User: An arginine on one strand of my target, a bacterial cupin domain-containing protein, sits amid the loops of a nanobody binder.
The target is: MRFVHHPAATVTGPLQPKGQRPGADSGDPQISSVAFDAPDDVRVGVWQCEPGGWPVRNRPDTETCYILSGRATITDAATGDRYEVVAGDVIVQPKGWSGRWDVTETVRKVYSIGVPAADG
The starting nanobody is: QVQLQESGGGLVQPGGSLRLSCTASESILRLNNIGWYRQISGKERELVARIIIESGYNDYSDSVKGRFTITRDNTKNTVYLQMNSLKRGDTAVYYCNAKLEVGFKSTDIWGQGTQVTVSS
How do they meet?

Advisor: That arginine, target Arg43, hydrogen-bonds to the binder's CDR1 backbone and forms salt bridges with binder Glu54 in CDR2 and Glu101 in CDR3. Numbering is sequential along each chain, with no antibody scheme. All structures and binding effects here are model predictions, and experiments could disagree. Each variant edits the best binder so far, called the template.

User: What do R30W, L31S and F104T do to binding?

Advisor: They sharply weaken predicted binding. In the template, binder Arg30 pairs with target Asp37, the backbone of Leu31 bonds to target Arg43, and Phe104 rests on target Pro14, Leu15 and Gln16. The variant has no reliable placement, and no edit can be singled out.

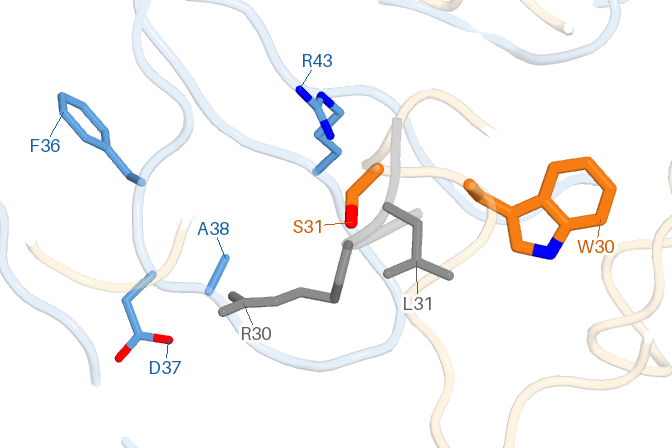
R30W and L31S overlaid on the template's pose near target Asp37 and Arg43, with old side chains gray, new ones orange and target residues blue. These views use one predicted model apiece and draw its polar contacts as dashes; the text counts only contacts that most of the models share.

User: Say whether L29M, R30G and G103K hurt or help.

Advisor: They are predicted to hurt badly. Binder Leu29 lies against target Asp41, Val42 and Val115, while Gly103 bonds backbone to backbone with target Ala35. The edits alter both positions and remove the charge of binder Arg30, leaving no trustworthy pose.

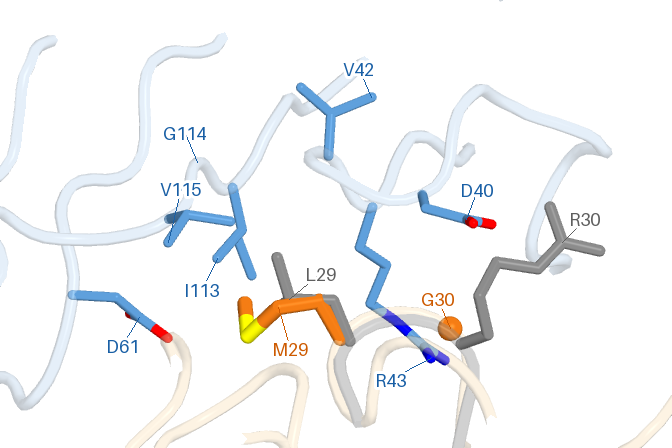
L29M and R30G overlaid on the template's pose near target Asp40, Val42 and Val115.

User: Compared with the template, does the L31E, S55D and Y57L variant bind better?

Advisor: No, predicted binding declines steeply. Binder Ser55 and Tyr57 in CDR2 normally cover the target's loop from Arg21 to Gly23. With both changed and an acid at CDR1 position 31, the binder finds no dependable fit, though the responsible edit is unclear.

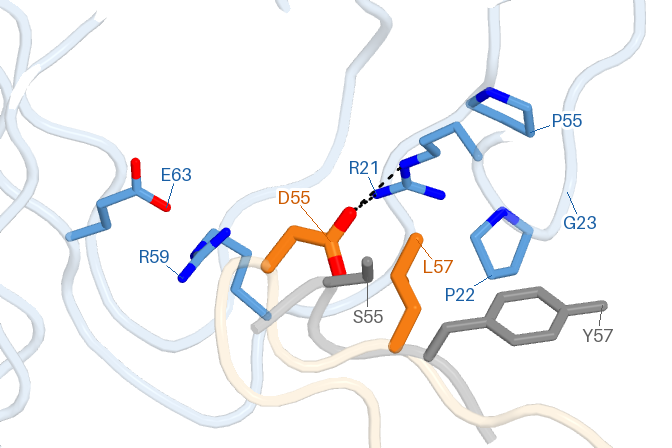
S55D and Y57L beside target Arg21, Pro22 and Gly23.

User: Do I52L, S55H and G56A favour binding or disfavour it?

Advisor: Neither, the model suggests. Binder Leu52 meets target Pro22 as isoleucine does, His55 adds contact with target Ile31, and Ala56 reaches target Arg59. Binder Leu29 loses target Val115, which may offset the gains. The starting design remains the template.

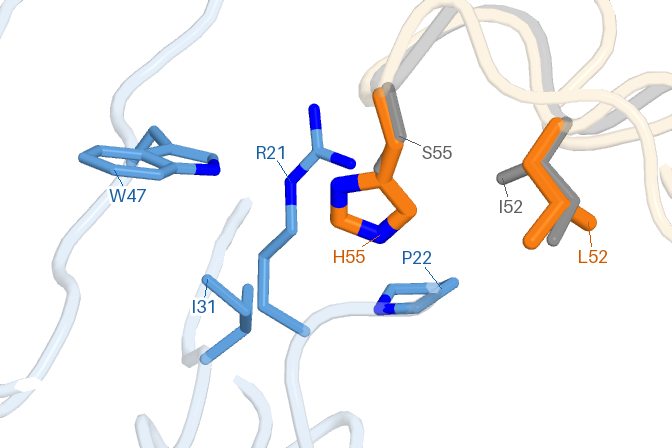
S55H and I52L near target Arg21, Pro22 and Ile31.

User: What does N32E do to binding?

Advisor: It strengthens predicted binding. Binder Asn32 in CDR1 only grazes target Arg43, whereas glutamate forms salt bridges with target Lys18 and Arg43. An acid seems to suit this positive patch, even though binder Glu101 gives up Arg43 and Leu29 again loses target Val115. This variant becomes the template.

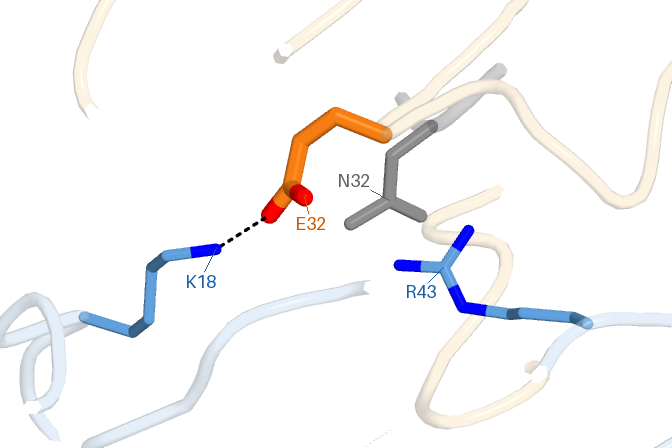
N32E with target Lys18 and Arg43.

User: Say whether E54L, Y57M and E101H hurt or help.

Advisor: They hurt greatly in the prediction. Binder Glu54 hydrogen-bonds to target Ser33 and Tyr111, Tyr57 covers target Pro22 and Gly23, and Glu101 pairs with target Lys18. No credible pose remains. Removing acids beside a positive patch is a plausible cause, but the edits are not separated.

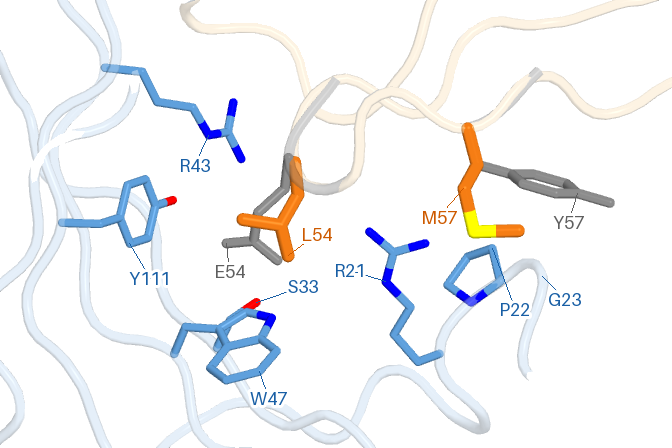
E54L and Y57M overlaid on the template's pose near target Pro22, Ser33 and Tyr111.

User: Does the L29F, R30H and S55E variant improve on the template?

Advisor: Yes, modelled binding improves. Where binder Leu29 packs only against target Val42, phenylalanine spreads across Asp41 to Arg43, Asp61, and Ile113 to Val115. Binder His30 trades arginine's salt bridges for hydrogen bonds to the target backbone at Ala38, Asp40 and Val42. Binder Glu55 adds a salt bridge to target Arg21 and a hydrogen bond to Trp47, while Ser27 moves from target Asp40 to Asp41. Any of these could contribute, and all the edits enter the template.

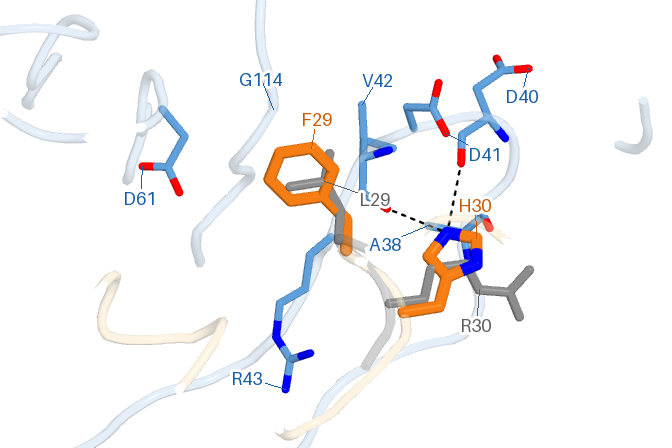
L29F and R30H among target Ala38, Asp40, Val42 and Asp61.

User: Does E54L alone favour binding or disfavour it?

Advisor: It is predicted to disfavour it. Binder Leu54 lies against target Arg43 and Tyr111, but cannot make glutamate's hydrogen bonds to Ser33 and Tyr111. Binder Ser27 and Phe29 also lose target Asp41. Despite some new contacts elsewhere, this spot appears to need a polar partner.

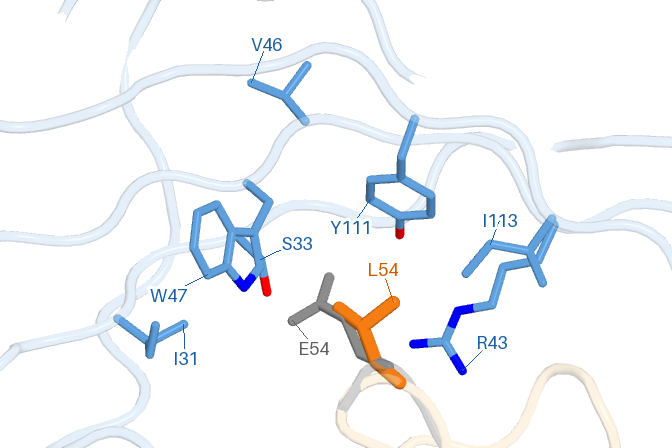
E54L near target Ser33, Arg43 and Tyr111.

User: What do L31F, G56A and E101D do to binding?

Advisor: They strengthen computed binding. Binder Phe31 keeps the backbone bond to target Arg43, and Ala56 settles against target Pro60, which glycine hardly reaches. The shorter acid at binder position 101 switches from target Lys18 to Arg43, while Glu32 keeps only Lys18. Binder Val102 and Gly103 also gain contact with target Asp37 and Ala35, respectively. The credit cannot be divided, and this variant is the new template.

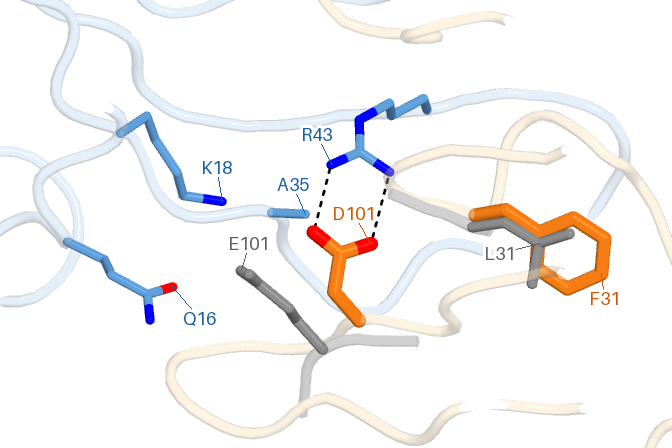
E101D and L31F near target Lys18 and Arg43.

User: Say whether E54F, D101N and V102N hurt or help.

Advisor: They are expected to hurt severely. The binder loses Glu54's hydrogen-bonding group, the charge that pairs Asp101 with target Arg43, and the valine resting on target Asp37. No convincing pose emerges. Removing acids is again a possible cause.

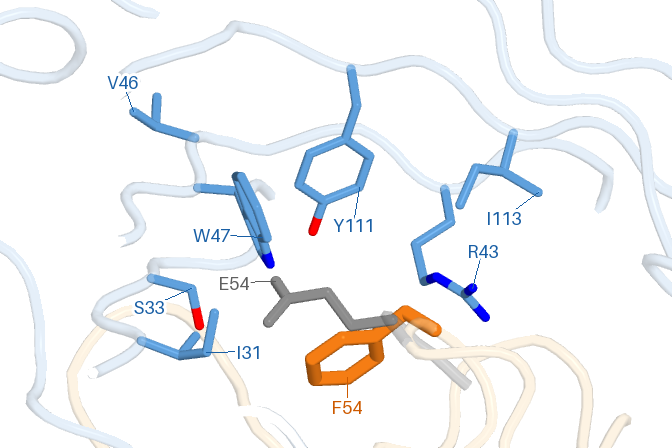
E54F near target Ser33, Trp47 and Tyr111.

User: Does the F31L, I52F and G103D variant bind better than the template?

Advisor: No, predicted binding falls a long way. The edited residues keep their contacts with target Arg43, Pro22 and Ala35, respectively, so those offer little explanation. Elsewhere, binder Ser27 loses target Asp41 and Glu54 loses its bond to target Ser33, suggesting a poorer overall fit.

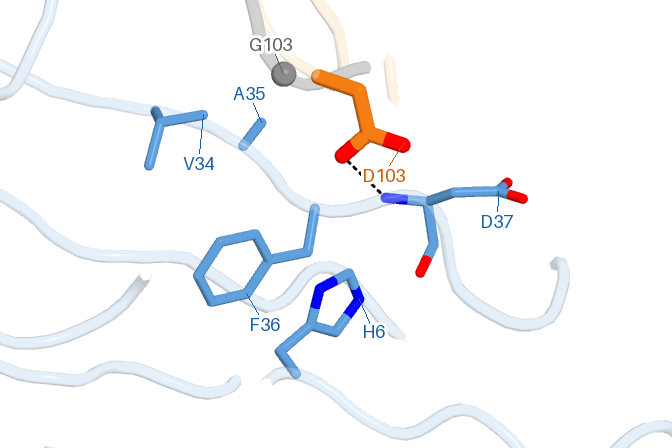
G103D beside target Ala35, Phe36 and Asp37.

User: Does G103Y favour binding or disfavour it?

Advisor: Neither, as modelled. Binder Tyr103 preserves the backbone bond to target Ala35, lies against target His6 and Phe36, and hydrogen-bonds to His6. There appears to be room for a ring, but the added contacts bring no clear gain, so glycine stays.

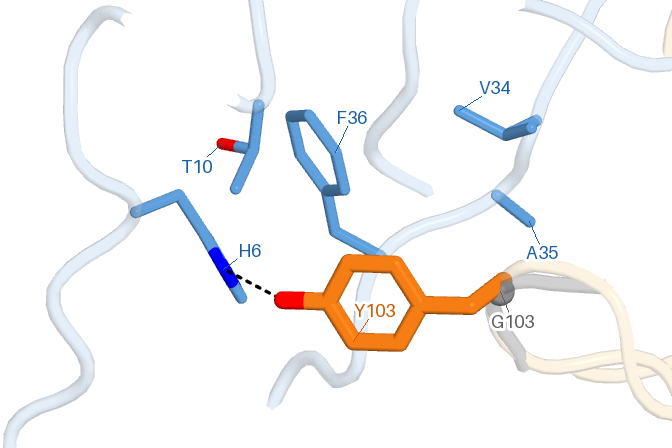
G103Y with target His6, Ala35 and Phe36.

User: What does F29Y do to binding?

Advisor: Nothing notable; predicted binding holds steady. Binder Tyr29 covers the same surface as phenylalanine and adds a hydrogen bond to target Asp61, while His30 loses its bond to target Val42. The shared ring seems to matter more than the hydroxyl. Phe29 stays.

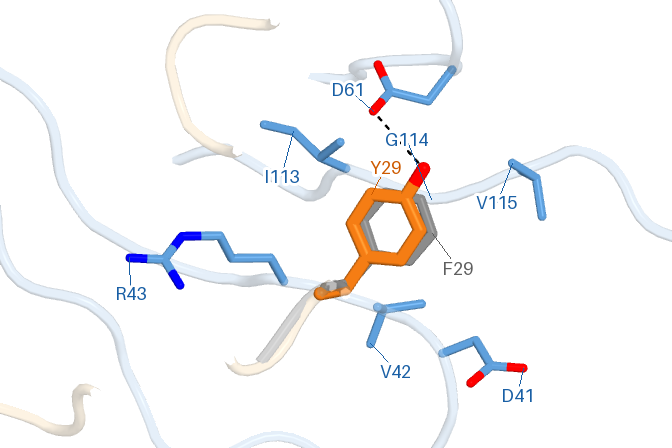
F29Y among target Val42, Asp61 and Val115.

User: Say whether Y57F hurts or helps.

Advisor: Neither, by the prediction. Either ring at binder position 57 lies over target Pro22 and Gly23, so the hydroxyl looks dispensable. The template keeps tyrosine.

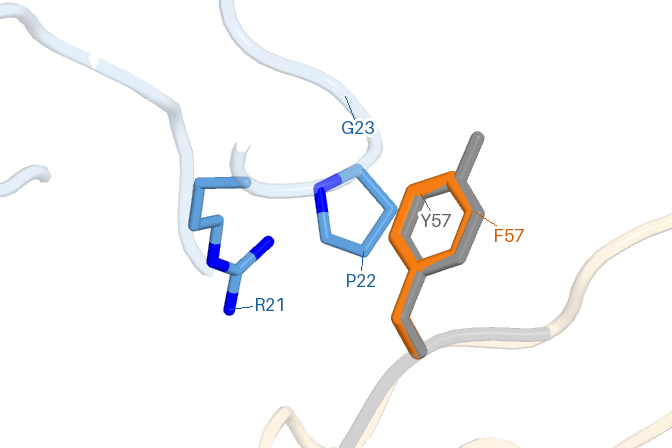
Y57F beside target Pro22 and Gly23.

User: Does I52P improve binding over the template?

Advisor: No, computed binding drops drastically. Binder Ile52 sits against target Pro22, and with proline the complex has no reliable arrangement. Proline restricts the backbone and lacks an amide hydrogen, so it may distort CDR2.

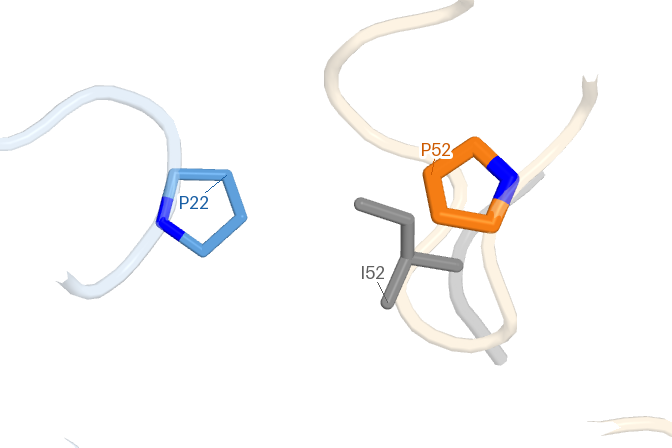
I52P near target Pro22.

User: Do F29K, Y57F and V102T favour binding or disfavour it?

Advisor: They strongly disfavour it in the model. Of the broad surface under binder Phe29, lysine packs only against target Val115, and the backbone bond to Arg43 disappears. Binder Thr102 lets go of target Asp37, while Phe57 keeps its contacts. Since Y57F is neutral alone, suspicion falls on the other edits, especially the lost ring at position 29.

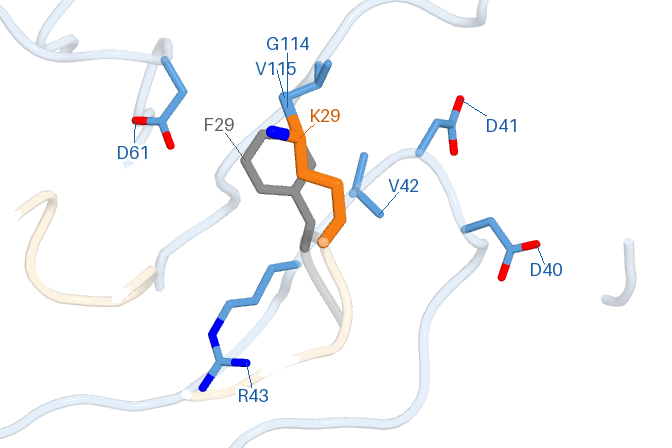
F29K near target Val42, Arg43 and Val115.

User: What does E54D do to binding?

Advisor: Little; predicted binding stays level. Binder Asp54 loses target Ser33 and Trp47, but keeps the hydrogen bond to Tyr111 and forms a salt bridge with Arg43. Binder Phe29 and His30 lose bonds to target Arg43 and Val42, respectively. Set beside leucine's result, this suggests the acid matters more than its length. Glu54 stays.

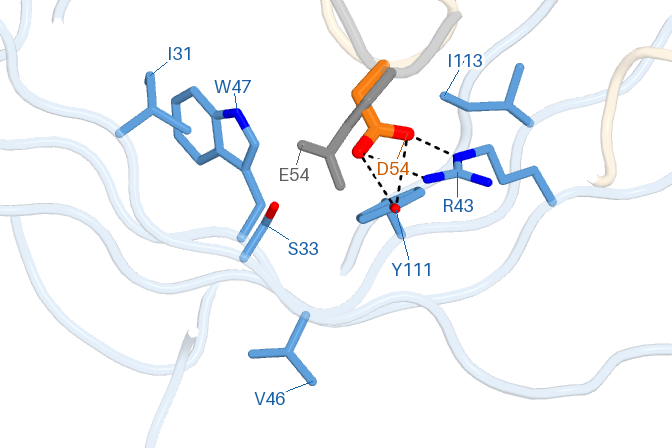
E54D near target Ser33, Arg43 and Tyr111.

User: Say whether F31Q hurts or helps.

Advisor: It hurts predicted binding heavily. Binder Gln31 keeps the backbone bond to target Arg43 and adds hydrogen bonds to the target backbone at Pro39 and Val42. However, the binder shifts, and its Ser27 and Phe29 lose target Asp41. A hydrophobic side chain here may help hold CDR1 in shape.

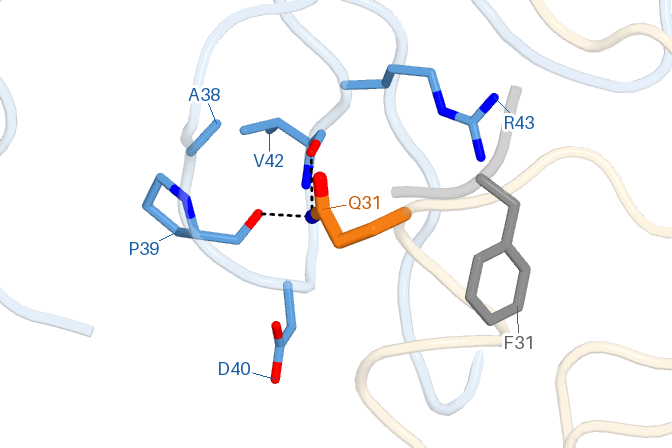
F31Q near target Pro39, Val42 and Arg43.

User: Which design comes out best?

Advisor: The template carrying L29F, R30H, L31F, N32E, S55E, G56A and E101D. It is predicted to bind far better than the start, with a confidently modelled interface.
Its sequence is: QVQLQESGGGLVQPGGSLRLSCTASESIFHFENIGWYRQISGKERELVARIIIEEAYNDYSDSVKGRFTITRDNTKNTVYLQMNSLKRGDTAVYYCNAKLDVGFKSTDIWGQGTQVTVSS

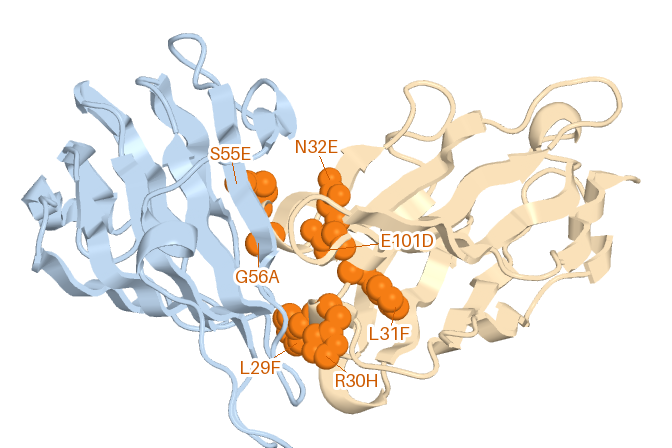
The final complex, with the target pale blue, the binder pale orange and side chains that differ from the start as orange spheres.

User: What does this target want from a binder?

Advisor: The predictions favour acids facing the target's positive residues: binder Glu32 at Lys18, Asp101 at Arg43 and Glu55 at Arg21, though only Glu32 has support from an isolated edit. Binder position 54 does well with either acid, hydrogen-bonded to target Tyr111.

They also favour phenylalanine or tyrosine at binder position 29, over target Val42 and Ile113 to Val115, and either ring at 57, beside Ile52 on target Pro22. Binder His30 bonds to the backbone of the target's acidic loop, and Phe31 to Arg43 through its own backbone. In CDR3, the best design keeps Gly103 bonded to target Ala35 and Phe104 against target Pro14 to Gln16, although no isolated edit tests Phe104.

They argue against proline at binder position 52, glutamine at 31, leucine at 54 and, less certainly, lysine at 29. Extra contacts alone do not ensure better predicted binding, particularly when they come with a shift in CDR1's hold on the target.